Student: What surface does this 94-residue minibinder cover on deoxyuridine 5'-triphosphate nucleotidohydrolase from Syntrophotalea carbinolica?

The target is: MKTITIKVKRLHSKAMLPAYMSPHAAGMDLYACPDGEVVVKPGCRTIVPTGIALAIPVGYEGQVRPRSGLALHHGVTLVNTPGTIDADYRGELGIIIINHGDEDFVVSPGDRIAQLVIAPVHRAVLETVEELDETDRNEGGFGHTGF

The starting binder is: GYTEEMMSEEFWEEFDRILEEAAESGEVQKFIEFTEGRIAELKAQLEEFEAEARSKKKPSKYDIRMIRRAQLEIAEAKILLKGLKELREELAAQ

Predicted structure:
């Protein structure tokens, strides 16, 4: 497996660093670093700080994704997933969580609330044309009915 | 300290998944070494949290919470490590 070095800065001295939980994990768990407990009521969303910033190398992006355990057991996911972290972003990573469950969800400092996947990214150069090649799928997205 | 009886359902699901992955891959020793490295990293973070707390006359509730969180993470990793070592012994006996 190829590795790349990503510099991490703790913005709060008590932020826990992202970590892989097994040798083949695709993502690192991200830890919450709020000032205190944050309560997210059913149907509500909030931003949870991580207390860290990253320097992702050019040619890569960070993707912030939900944790399957939180989705399954609490109905908790992220509003903007995957949340893209560009190579030139130096601000604090914030996790926008939403509670689709029917009970209050409490985020405590140090909780694992999301995962971070590092992925290579390509830049597109667009070429404007008047016609596109036809395909079997063609305009038949959404299961071939055009929805 | 933290005991096995104190661990969450979510932890035990992760525990089972990791053990299954280790067994299916045939790489149990790699998982052991990875987990040992994880424990060492967590202990270093715990020392940082403890050092910062000692530098204050009255550590905050947040300082204490993060120390406890790091201690919990270490306990979870040690339980996982024990499970992986037991798996290695079971497979070696087959």

Tutor: Mostly loops, where the target's nonpolar Met16, Met21, Pro23 and Pro109 lie among charged residues such as Lys14 and Arg112. All structures and outcomes here come from computer prediction, with nothing measured in an assay. Replacements are always in the binder, and the partners they touch belong to the target.

Student: What about F31L and F34N in helix 2, with E76D in helix 3?

Tutor: Phe31 rests on Pro23 and His24, Phe34 covers Tyr20 through Pro23, and Glu76 pairs with Arg112. This candidate ranks far worse than the start. No reliable binding arrangement emerges; lost aromatic packing is plausible, but the replacements cannot be separated.

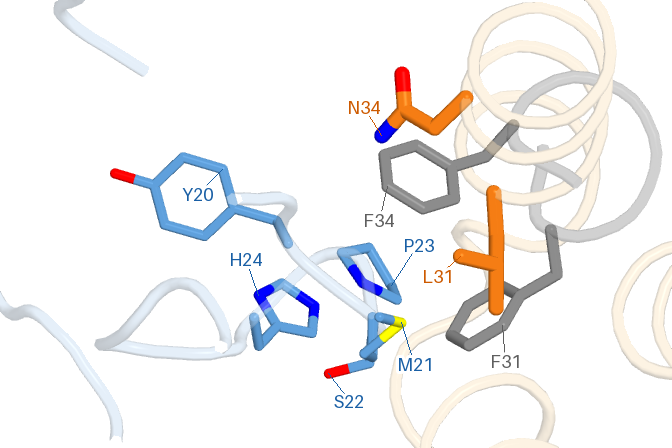
F34N and F31L beside target Tyr20 through His24, with old side chains gray, new ones orange and target residues blue. In every panel, a dashed line is a polar contact in that particular model; the text follows the consensus of the predictions, so the two can differ.

Student: And F31L with Y62N?

Tutor: Besides Phe31, this replaces helix 3's Tyr62, which touches Lys14, Asp35 and Pro109 and hydrogen-bonds to Pro34's backbone. The pair is expected to reduce affinity greatly. The binder's placement is again uncertain, perhaps because two patches lose packing together.

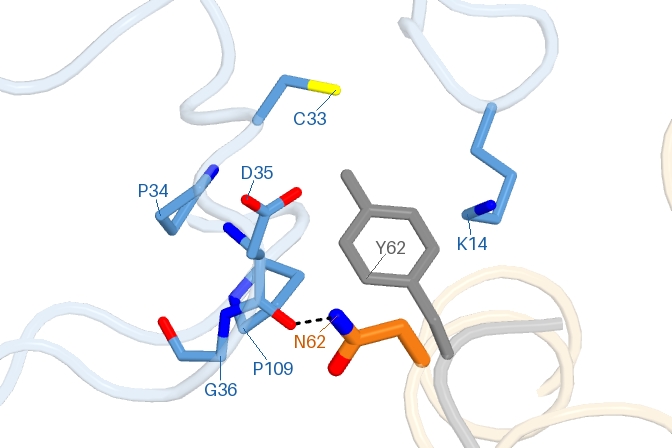
Y62N near target Lys14, Pro34, Asp35 and Pro109.

Student: What does F31Y do alone?

Tutor: It adds a hydroxyl to the ring against Pro23 and His24, and the ranking hardly moves. Tyrosine keeps both contacts, suggesting either ring serves.

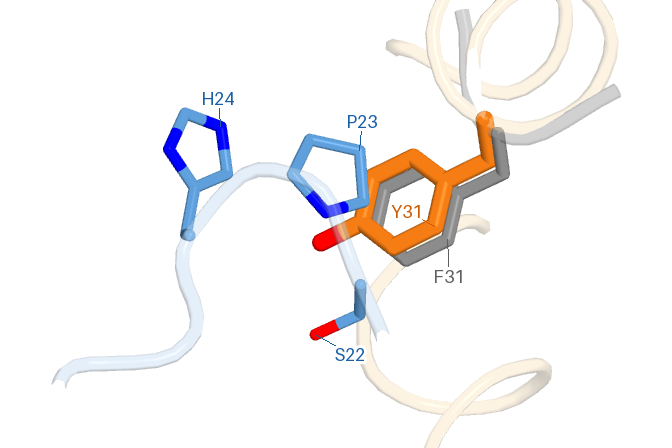
F31Y beside target Pro23 and His24.

Student: How about F34E with Q45K, both in helix 2?

Tutor: Phe34 spans Tyr20 through Pro23, while Gln45 touches Leu17 and hydrogen-bonds to its backbone. The candidate ranks worse. Glu34 reaches only Pro23, and Lys45 approaches the likewise positive Arg10, so lost packing and repulsion may both contribute.

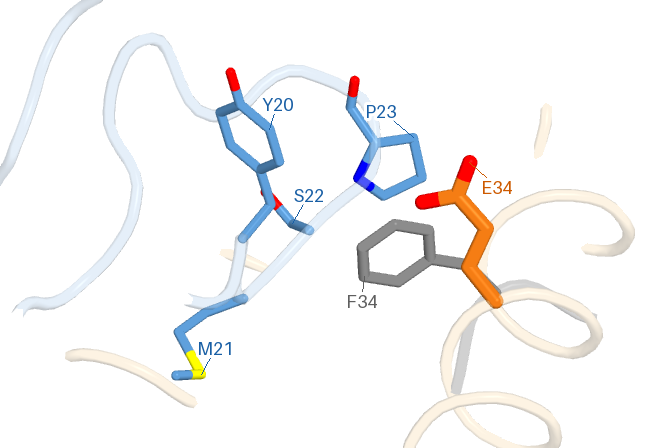
F34E against target Tyr20 through Pro23.

Student: And R65L with M66L in helix 3?

Tutor: Arg65 hydrogen-bonds to Pro109's backbone and pairs with Asp111; Met66 lies against Lys14, Met16, Pro109 and Gly110. Predicted affinity is about unchanged, so the start remains the running best. Both leucines touch Pro109, and binder Arg69 picks up Asp111, possibly compensating.

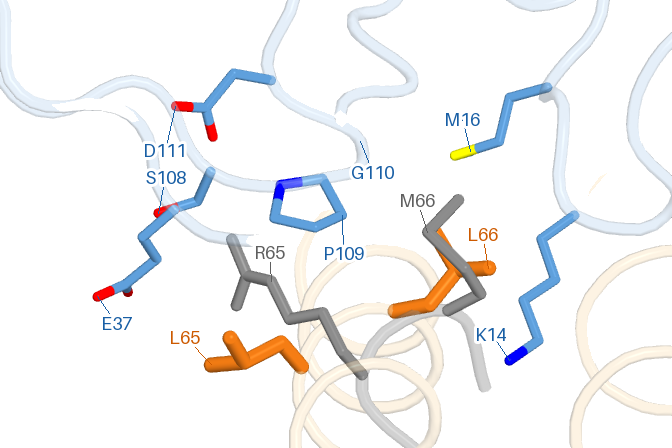
M66L and R65L near target Lys14, Met16, Pro109 and Asp111.

Student: What happens with L19K and A70V?

Tutor: Neither Leu19 in helix 1 nor Ala70 in helix 3 steadily touches the target. This candidate ranks better and becomes the running best. Val70 reaches Met16, although binder Phe49 loses that contact, and Lys19 has no steady partner. A larger nonpolar group plausibly suits methionine, but neither replacement is tested alone.

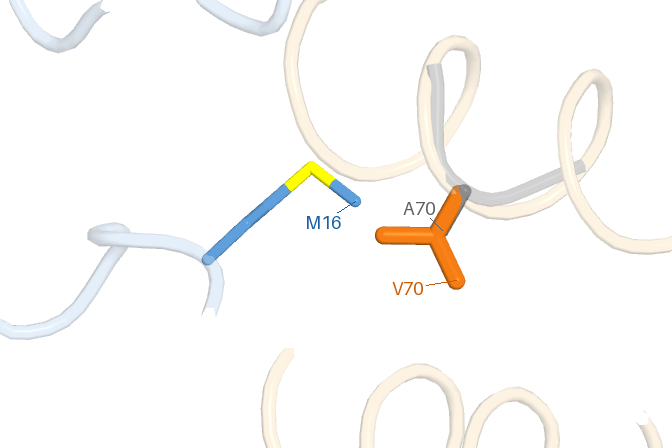
A70V beside target Met16.

Student: What about M6D, K30L and G83A?

Tutor: Lys30 in helix 2 leans on Pro23; loop residue Met6 and helix 3's Gly83 lack steady partners. The trio is expected to enhance affinity and is carried forward. Only Leu30 touches the target, still at Pro23. Leucine may suit that nonpolar ring better, and alanine may stabilize its helix, but the credit is unresolved.

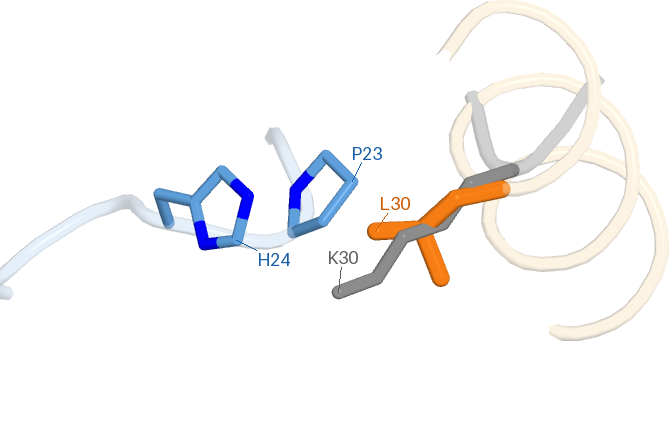
K30L near target Pro23 and His24.

Student: And E13V with E41K?

Tutor: Glu13 in helix 1 touches and hydrogen-bonds to His73, while Glu41 in helix 2 has no lasting contact. The candidate ranks about level with the running best. Neither new residue engages the target, so the His73 bond seems dispensable.

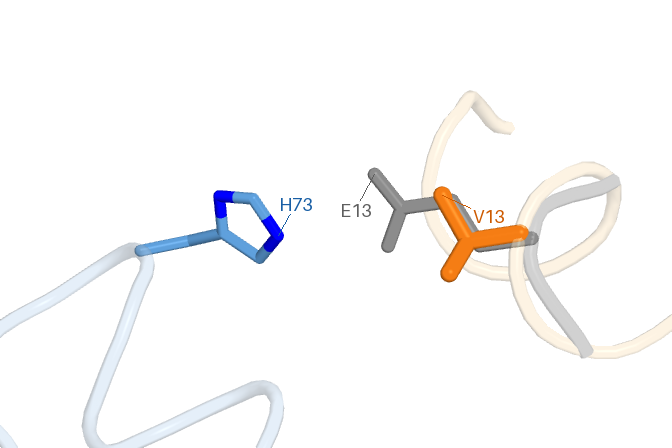
E13V beside target His73.

Student: What does E21N do?

Tutor: Glu21 in helix 1 only grazes Ser22 and His24. Expected affinity stays much the same. Asn21 makes no steady contact, and there is probably little to lose.

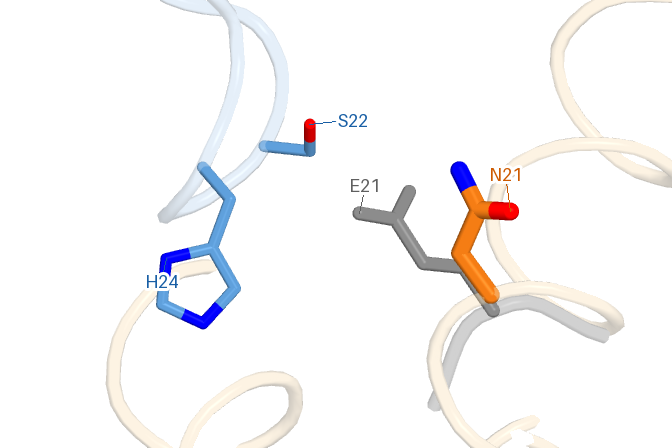
E21N near target Ser22 and His24.

Student: How about E21D, E27R and M66Q?

Tutor: Glu21 is peripheral, loop residue Glu27 hydrogen-bonds to His24, and Met66 covers the patch around Met16 and Pro109. Together the replacements rank worse. Asp21 bonds to His24, which Arg27 scarcely reaches, and Gln66 bonds to the backbones of Lys14 and Gly110 but leaves Met16. The new hydrogen bonds may not repay the lost contacts.

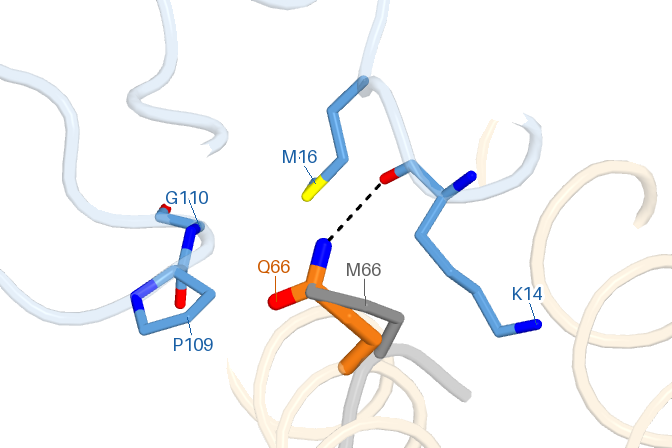
M66Q among target Lys14, Met16, Pro109 and Gly110.

Student: And Y62L alone?

Tutor: Here Tyr62 touches His12, Lys14, Asp35 and Pro109 and bonds to Pro34's backbone. The replacement is expected to enhance affinity and joins the running best. Leu62 keeps just Lys14 and Pro109, while binder Arg65 gains a salt bridge to Asp111. A compact nonpolar group may fit better there, offering packing that the earlier, polar asparagine probably cannot.

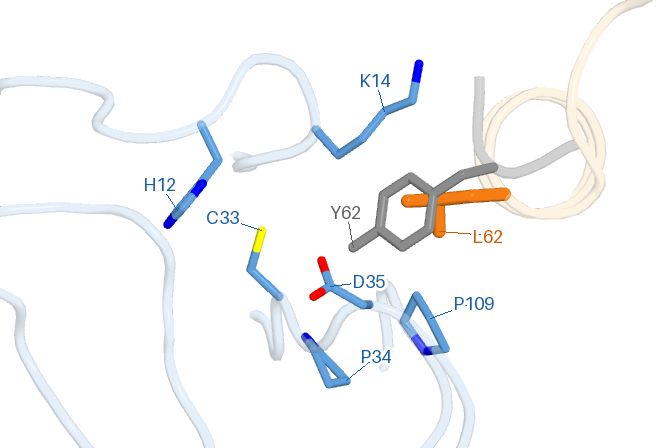
Y62L near target His12, Lys14, Asp35 and Pro109.

Student: What about Y2F with R69K?

Tutor: Loop residue Tyr2 has no steady partner; Arg69 in helix 3 bonds to Gly110's backbone near the positive Arg112. The ranking is essentially unchanged. Phe2 stays uninvolved, and Lys69 pairs with Asp111 as binder Arg65 loses it, apparently an even trade.

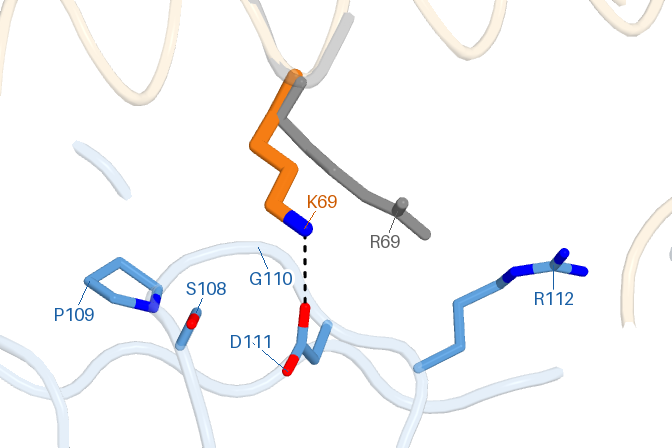
R69K beside target Gly110, Asp111 and Arg112.

Student: What happens with F34L?

Tutor: Phe34 lies across Tyr20, Met21, Ser22 and Pro23. Leucine is expected to reduce affinity. It retains only Met21 and Ser22, and binder Ile18 and Phe31 also lose contacts. Being nonpolar seems insufficient here; the ring's breadth probably matters.

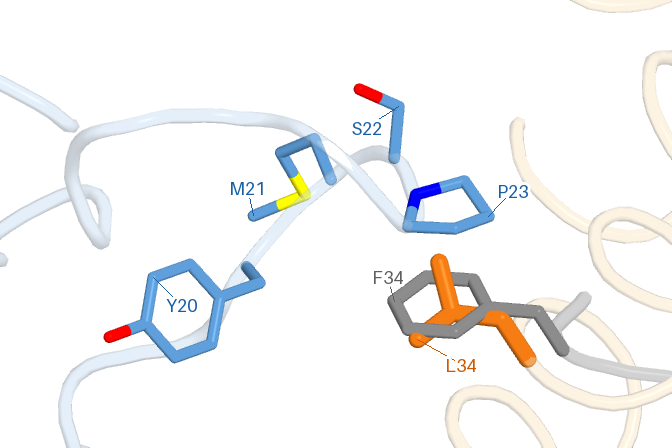
F34L against target Tyr20 through Pro23.

Student: And E21Y with F31K?

Tutor: Glu21 skims Ser22 and His24, while Phe31 rests on Pro23 and His24. This candidate ranks worse. Tyr21 merely brushes His24; Lys31 keeps Pro23 and bonds to Met21's backbone but gives up His24. Since tyrosine is tolerated at 31, losing the ring is a likely cause, though not isolated.

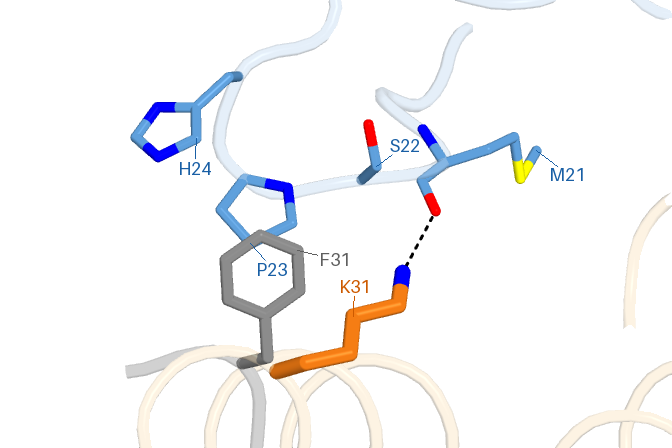
F31K near target Met21, Pro23 and His24.

Student: How about E27R with D63P?

Tutor: Glu27 bonds to His24, and Asp63 in helix 3 forms a salt bridge with Lys14. The pair ranks far worse. Both interactions disappear, as do binder Arg65's bonds to Pro109 and Asp111. Proline may distort the helix, though Arg27 could share the blame.

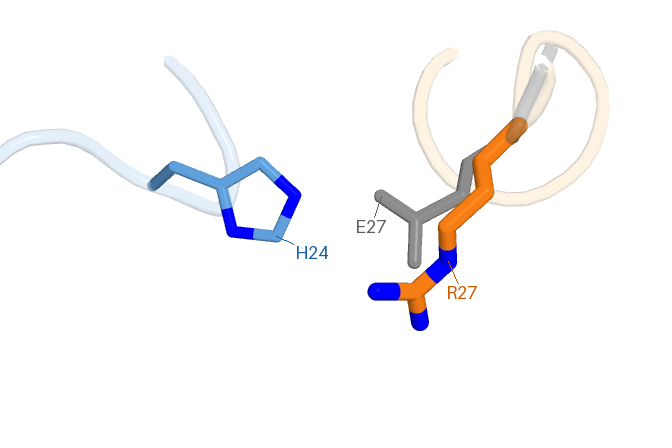
E27R beside target His24.

Student: And R38L with Q45E in helix 2?

Tutor: Arg38 hydrogen-bonds to Tyr31, while Gln45 now only grazes Arg10, Ala15 and Met16. The combination is expected to reduce affinity. Glu45 pairs with Arg10 and touches Met16, but Leu38 hardly reaches Tyr20 and Met21. Losing the Tyr31 bond may outweigh those gains.

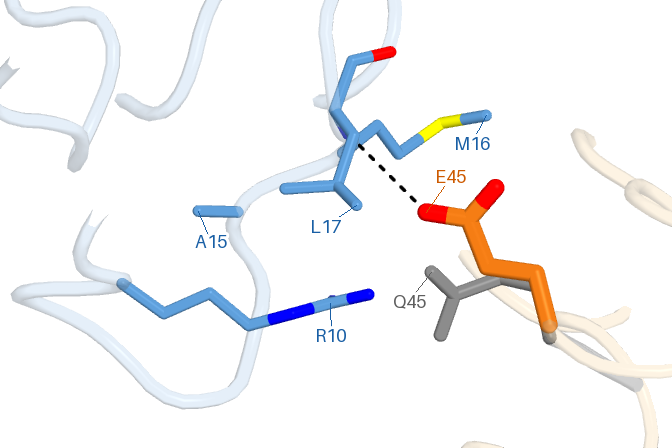
Q45E near target Arg10, Ala15 and Met16.

Student: What does R69K do by itself?

Tutor: Arg69 touches Gly110 and bonds to its backbone. The candidate ranks about the same and is not kept. Lys69 again takes Asp111 from binder Arg65, suggesting that relocating this salt bridge adds little.

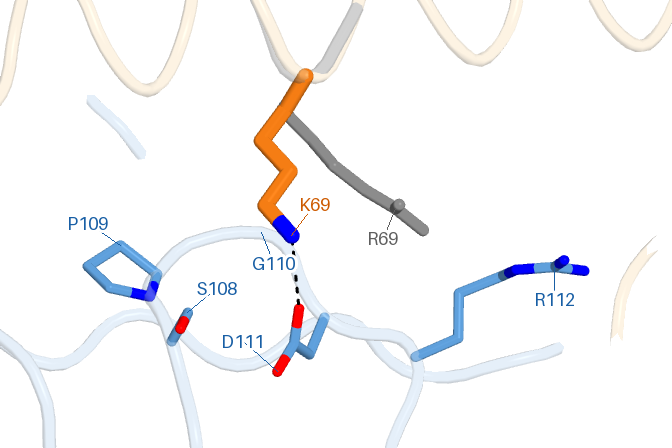
R69K near target Ser108 through Arg112.

Student: Which design is best overall?

Tutor: The one carrying M6D, L19K, K30L, Y62L, A70V and G83A. It ranks far better than the start, with a confidently predicted interface.

Its sequence is: GYTEEDMSEEFWEEFDRIKEEAAESGEVQLFIEFTEGRIAELKAQLEEFEAEARSKKKPSKLDIRMIRRVQLEIAEAKILLKALKELREELAAQ

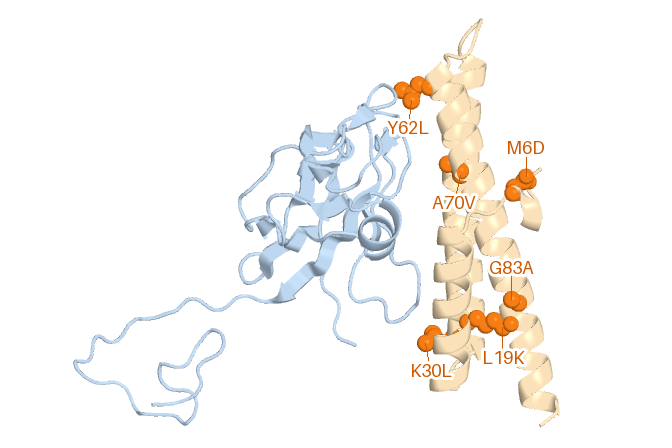
The final complex, with the target pale blue, the binder pale orange and side chains differing from the start as orange spheres.

Student: What does this target want from a binder?

Tutor: The predictions favor nonpolar cover over two patches. Along target Tyr20 through His24, that means aromatic rings at binder positions 31 and 34, possibly helped by leucine at 30. Around target Lys14, Met16 and Pro109, it means leucine at 62, methionine or leucine at 66, and probably valine at 70.

The best design also retains polar links from binder Glu27 to His24, Asp63 to Lys14, Arg38 to Tyr31, and the untested Glu14 and Glu73 to Arg112. The predictions disfavor removing Phe34's ring and, less certainly because those replacements come in groups, losing the ring at 31 or placing arginine at 27, leucine at 38, asparagine at 62, glutamine at 66 or proline at 63.